Researcher: The target is the ribonuclease P protein component from Candidatus Wolfebacteria. The site lies mainly on two helical stretches, and the binder is a nanobody.

Target sequence: MLQKFFRLPIQEWMKDKKSKTIAIKGNFFIVRKRENGKNFSRFGVLASAKVFRGAVKRNRIKRKIFEAIRVSGLCQIPGKDILISVLPVAAGLPEEKIMESLPIILEKI

Starting nanobody: DVQLQASGGGSVQAGGSLRLSCVASQNTPNHFYRGWYRQVPGSQRERVALIFFNGERIAGSVEGRFTISRDNAKNSIYLQMNNLKPEDSAVYYCRALEGKWYWGQGTQVTVSS

In silico complex, binder last:
């Protein structure tokens, strides 16, 4: 599980109207990134009920994405706040299919 | 910093096989991401095969002909290339994520008709 120190506070992200946001869209994910001025990067994950009907499924996919980020070492990259959102086109797909595309979008961070 | 060394390229006739190797300088047996890419002059590098923490992915253009594997004791990944075609000719590169992104030096694969 990714340590809380490396987790993006999503409510603070949503309140920030001034920071330049770069968006990169993949098959099943959109990644939004901003500069944060820190010696490390933080990650947040959005998985809406429109994509995952049950809370158990939403929490499971979030945990898998956070674990992938933890083992990747991407938080060692300095200066980025990253918000990863699962796109609606992923609705109804097996989690394994969605997760197969994650490394591809992570290449663009 | 991690150094990646790719080897095993060469010339082969169509229908033949080659096995590429990529050795990393540091032993990190549970690397999240390692992969093979290839580049034809004038084009961008294209993804060929990946190993990541919970799976493997092979590009559709080489599915059924190429396989990727790893040997964690040797800190290596391999690309087995079977039934090679002239369109597989390219410089092949390995890539890894270890706190940041690394590229290896390329190894040339040439497939003649």

Modeller: Every structure and outcome here is predicted, with no binding measurements behind it. Numbering runs sequentially along each chain, not by an antibody scheme. Each variant is compared with the parent, the best design so far.

Researcher: Does Tyr33→Phe in CDR1 give the binder better affinity?

Modeller: Yes, better predicted affinity, and it becomes the parent. Tyrosine contacts target Pro103 and hydrogen-bonds to Glu107. Phenylalanine gives up that bond, keeps Pro103 and reaches target Ser72, Leu74 and Leu106. Without its hydroxyl, the ring probably suits this largely nonpolar patch better.

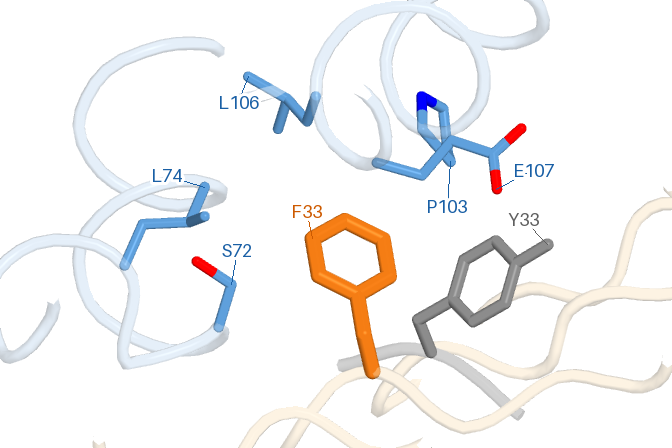
Tyr33→Phe, with the old side chain gray, the new one orange, and target Ser72, Leu74, Pro103, Leu106 and Glu107 blue. Only one of the repeated predictions is pictured each time, with dashes for its possible hydrogen bonds; some don't hold up in repeat predictions, and the text doesn't count them.

Researcher: Is the variant with Phe32→Ala in CDR1 and Leu97→Pro in CDR3 going to bind worse?

Modeller: Yes, far worse in the prediction. In the parent, Phe32 grazes target Val71 and Ser72, while Leu97 rests against target Leu74 and Ile77. The variant cannot be placed reliably. Proline may distort CDR3, but either substitution could be responsible.

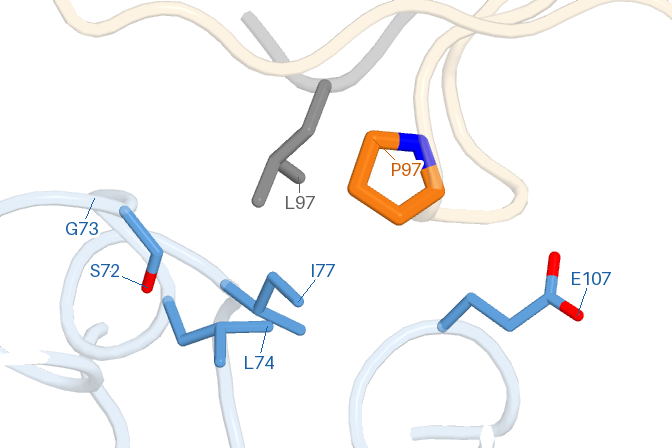
Leu97→Pro overlaid on the parent's pose, with target Leu74 and Ile77.

Researcher: Judge Phe32→Asn with Phe53→Gly in CDR2: does binding drop?

Modeller: Yes, predicted binding drops. Both rings lie by target Val71 in the parent, so removing them may cost nonpolar contact, though the new pose is too uncertain to tell.

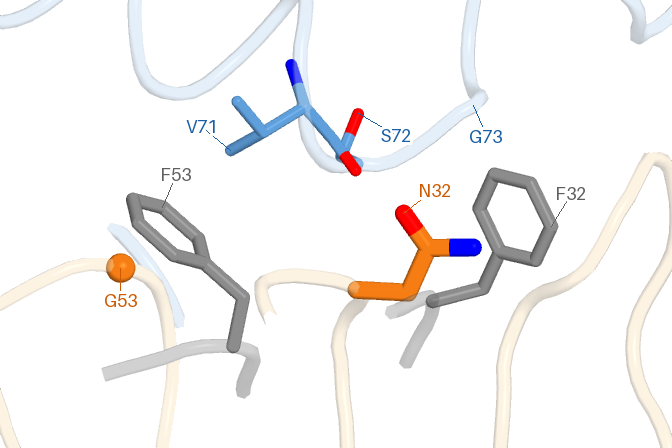
Phe32→Asn and Phe53→Gly, with target Val71, Ser72 and Gly73.

Researcher: Which direction does affinity move with Phe32→Val and, in CDR2, Phe52→Tyr?

Modeller: Downward, as modelled. Phe32 touches the target only lightly, whereas Phe52 sits against target Ala68, Ser72 and Pro103. A hydroxyl could be awkward there, but this pair yields no dependable pose and isolates neither substitution.

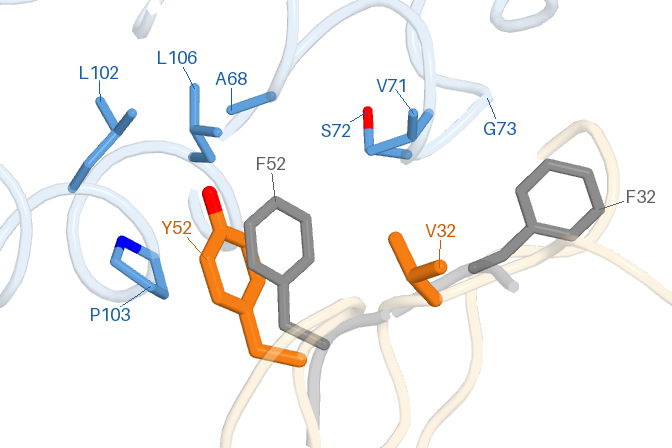
Phe32→Val and Phe52→Tyr, with target Ala68, Val71, Ser72 and Pro103.

Researcher: In deciding what to keep, should we expect Trp101→Tyr in CDR3 to bind worse than the parent?

Modeller: Yes, it is expected to bind far worse. Tryptophan spans target Ile77 and Glu107. The smaller ring may not bridge them, although its placement is unresolved.

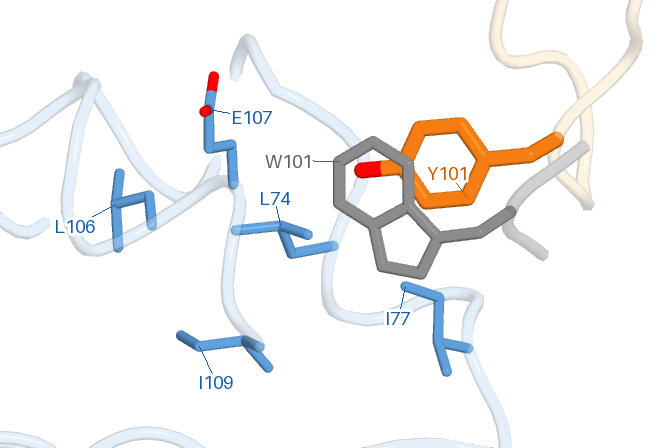
Trp101→Tyr, with target Leu74, Ile77 and Glu107.

Researcher: Does Gly55→Tyr in CDR2, together with Leu97→Phe, give better affinity?

Modeller: Yes, better computed affinity, and both carry forward. Glycine has no consistent contact, while tyrosine reaches target Glu96, Met99 and Glu100. Phe97 keeps leucine's contacts with target Leu74 and Ile77 and adds Ser72 and Gly73. The pair's wider coverage seems to outweigh the hydrogen bonds that binder Arg57 and Arg95 lose with the target backbone.

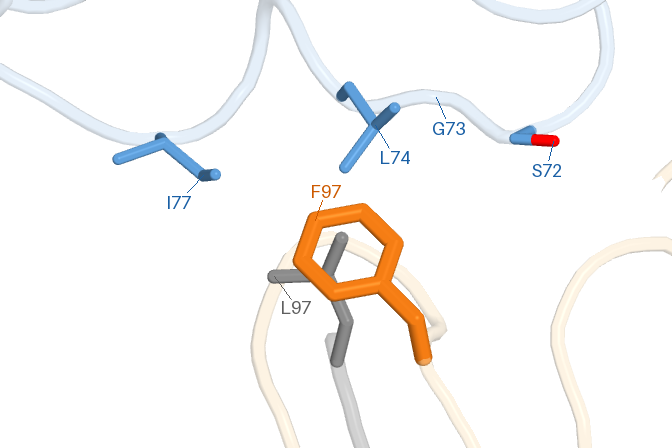
Leu97→Phe, with target Ser72, Gly73, Leu74 and Ile77.

Researcher: Is the CDR2 variant Leu50→Tyr going to bind worse?

Modeller: Yes, it is predicted to bind much worse. Leucine lies against target Pro103 and Ile104, both nonpolar. A longer ring with a polar tip may not fit, though there is no trustworthy pose to confirm that.

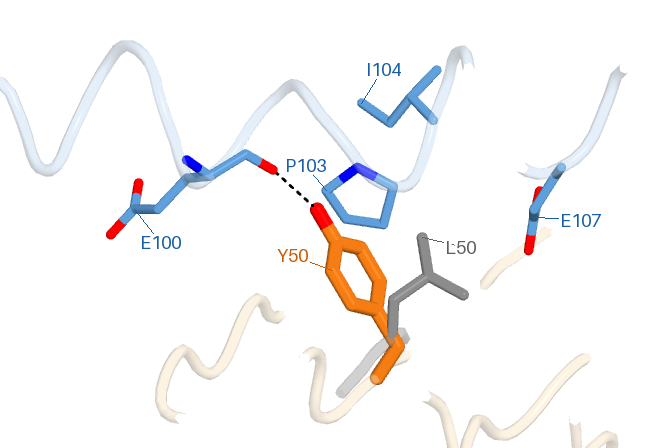
Leu50→Tyr, with target Pro103, Ile104 and Glu107.

Researcher: Judge Phe52→Tyr alone: does binding drop?

Modeller: Yes, modelled binding drops sharply. Phe52 now sits among target Ala68, Leu102, Pro103 and Leu106. The variant's pose is uncertain, but the only chemical difference is a hydroxyl, which probably lacks room or a hydrogen-bond partner there. That also fits the earlier pair containing Tyr52.

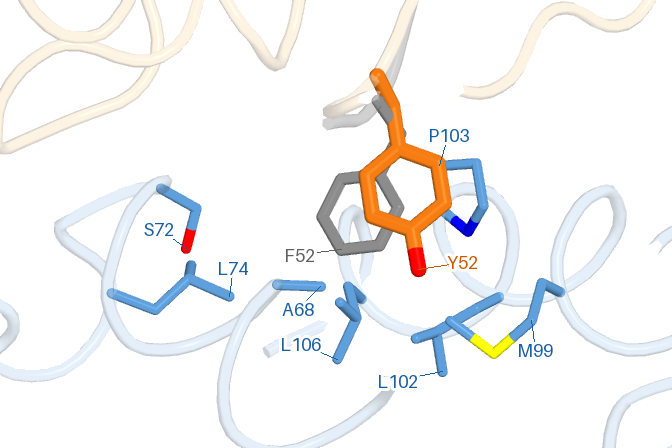
Phe52→Tyr, with target Ala68, Leu102, Pro103 and Leu106.

Researcher: Which way does affinity move with Phe52→Leu and Glu56→Thr, both in CDR2?

Modeller: Upward in the prediction, making this the parent. Leu52 keeps the same nonpolar partners, and Thr56, like glutamate, only brushes target Glu100. Binder Tyr55 trades target Glu96 and Glu100 for Pro103. Leucine may fit more easily, or removing a negative charge near Glu100 may help; the contacts cannot settle which.

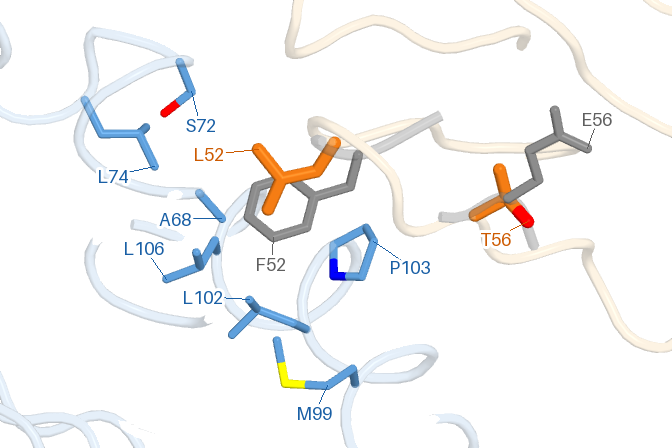
Phe52→Leu and Glu56→Thr, with target Ala68, Leu102, Pro103 and Leu106.

Researcher: Should Phe32→Asn with Phe53→Gly, made on this parent, bind worse?

Modeller: Yes, far worse by prediction. Here Phe32 touches target Val71, and Phe53 covers target Glu67, Ala68 and Val71. Losing that broader cover may be the cost, but no clear binding pose emerges.

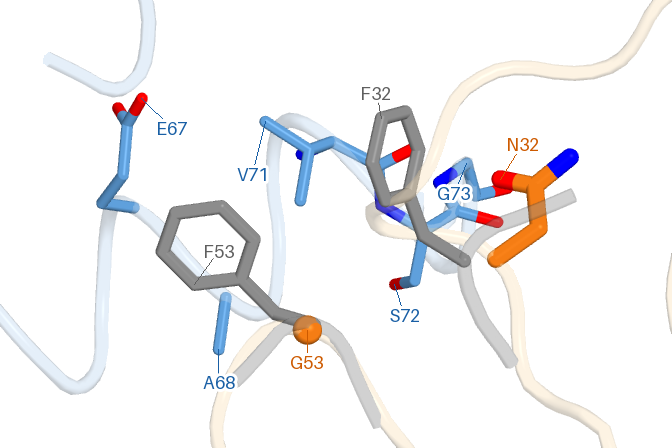
Phe32→Asn and Phe53→Gly overlaid on the parent's pose, with target Glu67, Ala68 and Val71.

Researcher: Does Phe97→Asn give better affinity than the parent has?

Modeller: No, much poorer predicted affinity. The ring covers target Gly73, Leu74 and Ile77. Asparagine cannot be located with confidence, and a small polar amide is probably a poor replacement on that greasy surface.

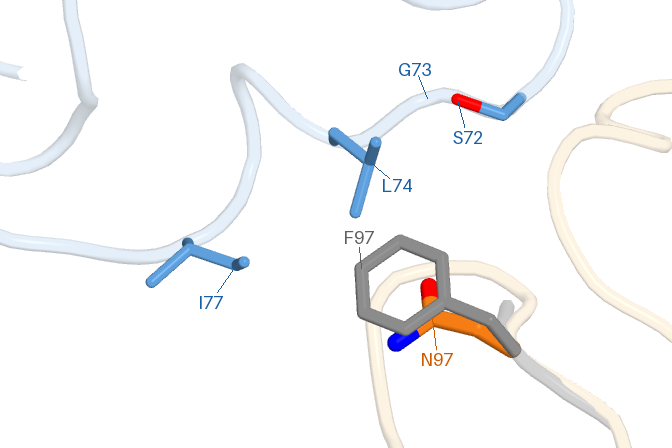
Phe97→Asn overlaid on the parent's pose, with target Gly73, Leu74 and Ile77.

Researcher: Is the variant with Leu52→Phe and Phe97→Tyr going to bind worse?

Modeller: Yes, far worse as computed, and its pose is unreliable. Both positions face nonpolar target residues, including Leu102 and Leu106 for Leu52, and Leu74 and Ile77 for Phe97. Earlier parents accommodate Phe52, which casts suspicion on the new hydroxyl at 97, but the reversion could contribute too.

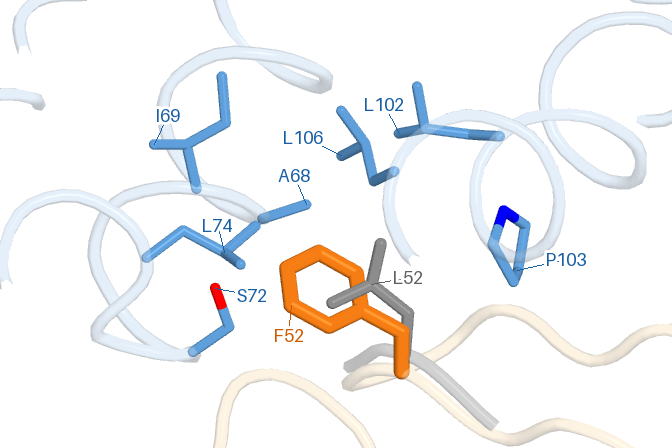
Leu52→Phe overlaid on the parent's pose, with target Ala68, Leu102, Pro103 and Leu106.

Researcher: Judge Phe32→Asn with Tyr55→Leu: does binding drop?

Modeller: No, predicted binding holds steady, and the parent stays. Asn32 keeps contact with target Val71 and adds a hydrogen bond to its backbone. Leu55 retains target Met99 and Pro103 but loses tyrosine's contact with Ala68. Gains and losses may cancel.

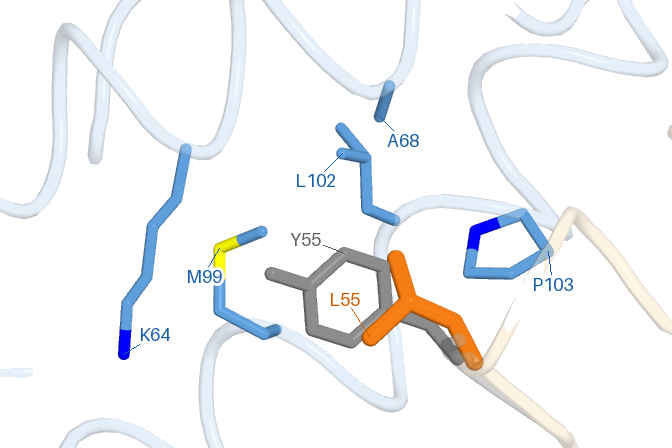
Tyr55→Leu, with target Ala68, Met99 and Pro103.

Researcher: Which direction does affinity move with Arg57→Thr in CDR2?

Modeller: Upward, as modelled, so Thr57 joins the parent. Arginine leans on target Ile104, whereas threonine hydrogen-bonds to the backbone of target Glu100. A short side chain has less flexibility to lose on binding, which may make this a good exchange.

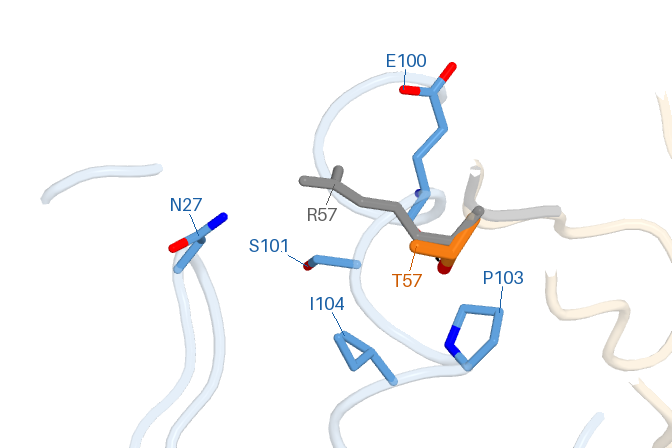
Arg57→Thr, with target Glu100, Pro103 and Ile104.

Researcher: Should we expect Phe32→Asn with Phe97→Leu to bind worse than this parent?

Modeller: No, the prediction is about the same, and neither is kept. Asn32 again adds a bond to the backbone of target Val71, and Leu97 covers target Gly73, Leu74 and Ile77 as phenylalanine does. Position 97 appears to need nonpolar bulk more than an aromatic ring.

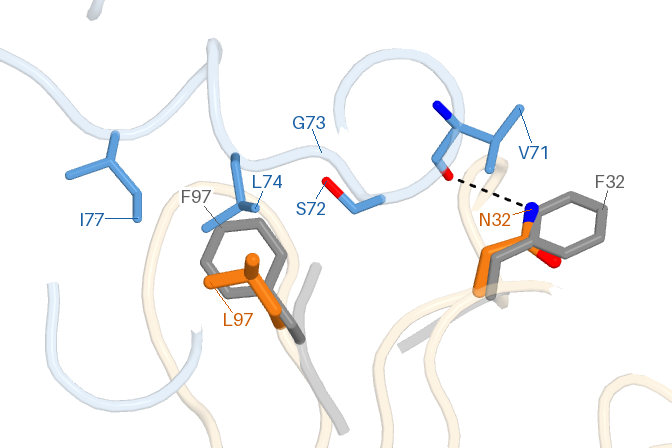
Phe32→Asn and Phe97→Leu, with target Val71, Gly73, Leu74 and Ile77.

Researcher: Does Phe32→Asn with Phe53→Gly give better affinity on the Thr57 parent?

Modeller: No, about equal computed affinity, so the parent stands. Asn32 still touches target Val71, while Gly53 only skims it and loses target Glu67 and Ala68. This pair is very costly just before Thr57 arrives, so a firmer hold elsewhere may make the rings dispensable. A substitution's effect depends on its parent.

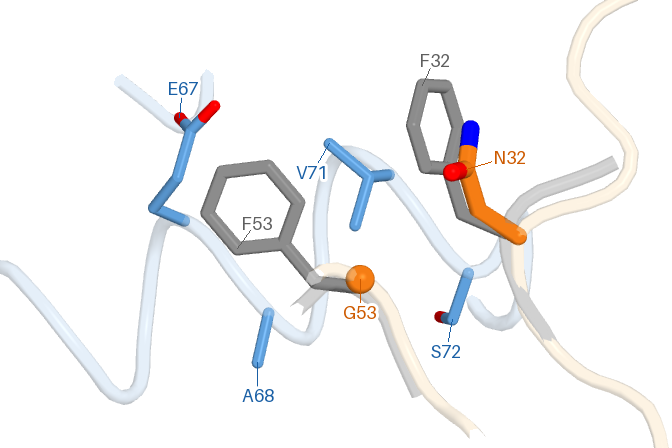
Phe32→Asn and Phe53→Gly, with target Glu67, Ala68, Val71 and Ser72.

Researcher: Is the CDR1 variant with Asn30→Trp and Phe32→Gly going to bind worse?

Modeller: Yes, worse in the prediction. Asn30 rests on target Ser72, but tryptophan finds no lasting partner, and Gly32 hardly reaches target Val71. Binder Leu52 also shifts from target Leu102 and Leu106 toward Ser72. The added bulk apparently fails to replace the lost contact.

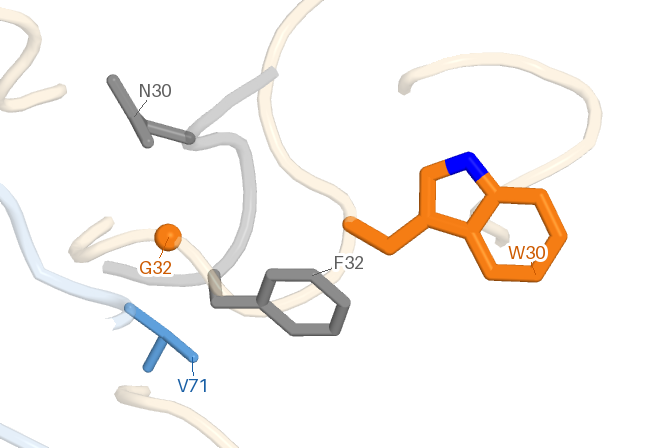
Asn30→Trp and Phe32→Gly, with the parent overlaid on the variant's pose beside target Val71.

Researcher: Judge Tyr55→Val with Thr56→Arg: does binding drop?

Modeller: Yes, modelled binding drops. Val55 keeps target Met99 and Pro103 but loses Ala68, and Arg56, like threonine, only grazes target Glu100, forming no salt bridge. Leu55 has the same partners in a variant that holds steady, so these contacts do not fully explain the drop.

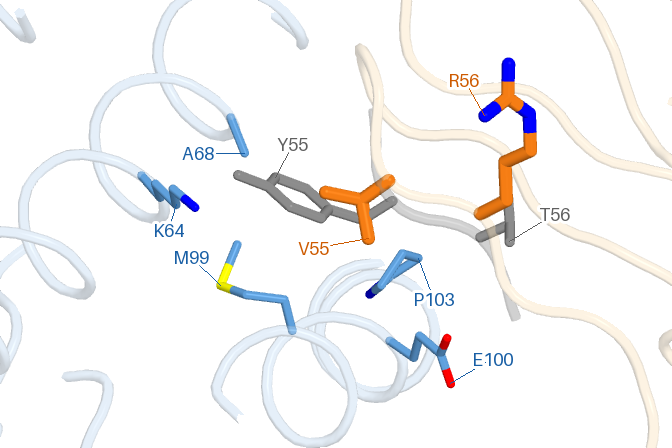
Tyr55→Val and Thr56→Arg, with target Ala68, Met99, Glu100 and Pro103.

Researcher: Which design is best overall?

Modeller: The one carrying Tyr33→Phe, Phe52→Leu, Gly55→Tyr, Glu56→Thr, Arg57→Thr and Leu97→Phe. It is predicted to bind far better than the starting nanobody, with a confidently modelled interface.

Final sequence: DVQLQASGGGSVQAGGSLRLSCVASQNTPNHFFRGWYRQVPGSQRERVALILFNYTTIAGSVEGRFTISRDNAKNSIYLQMNNLKPEDSAVYYCRAFEGKWYWGQGTQVTVSS

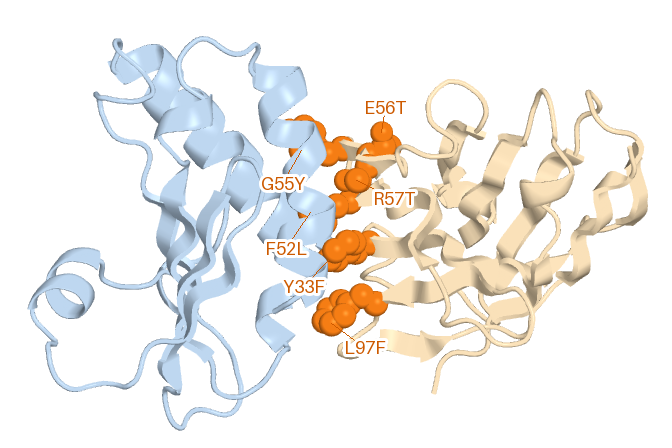
The final complex, with the target pale blue, the binder pale orange and the side chains that differ from the start as orange spheres.

Researcher: What does this target want from a binder?

Modeller: The predictions favor a nonpolar core against target Ala68, Leu74, Ile77, Leu102, Pro103, Ile104 and Leu106. The binder supplies it with Phe33, Leu50, Leu52 and phenylalanine or leucine at 97.

Around that core, they favor tyrosine or perhaps leucine at binder position 55 over target Met99, a short hydrogen-bonding threonine at 57, and tryptophan at 101. Target Glu107 takes a hydrogen bond from binder Tyr37 and salt bridges from binder Arg47 and Arg95, though no variant tests these. Binder positions 32 and 53 can give up their rings, but together only in the Thr57 design.

The predictions argue against tyrosine at binder positions 33, 50, 52 and 101, and against asparagine at 97. Proline and tyrosine at 97 also look risky, although each appears only alongside another substitution.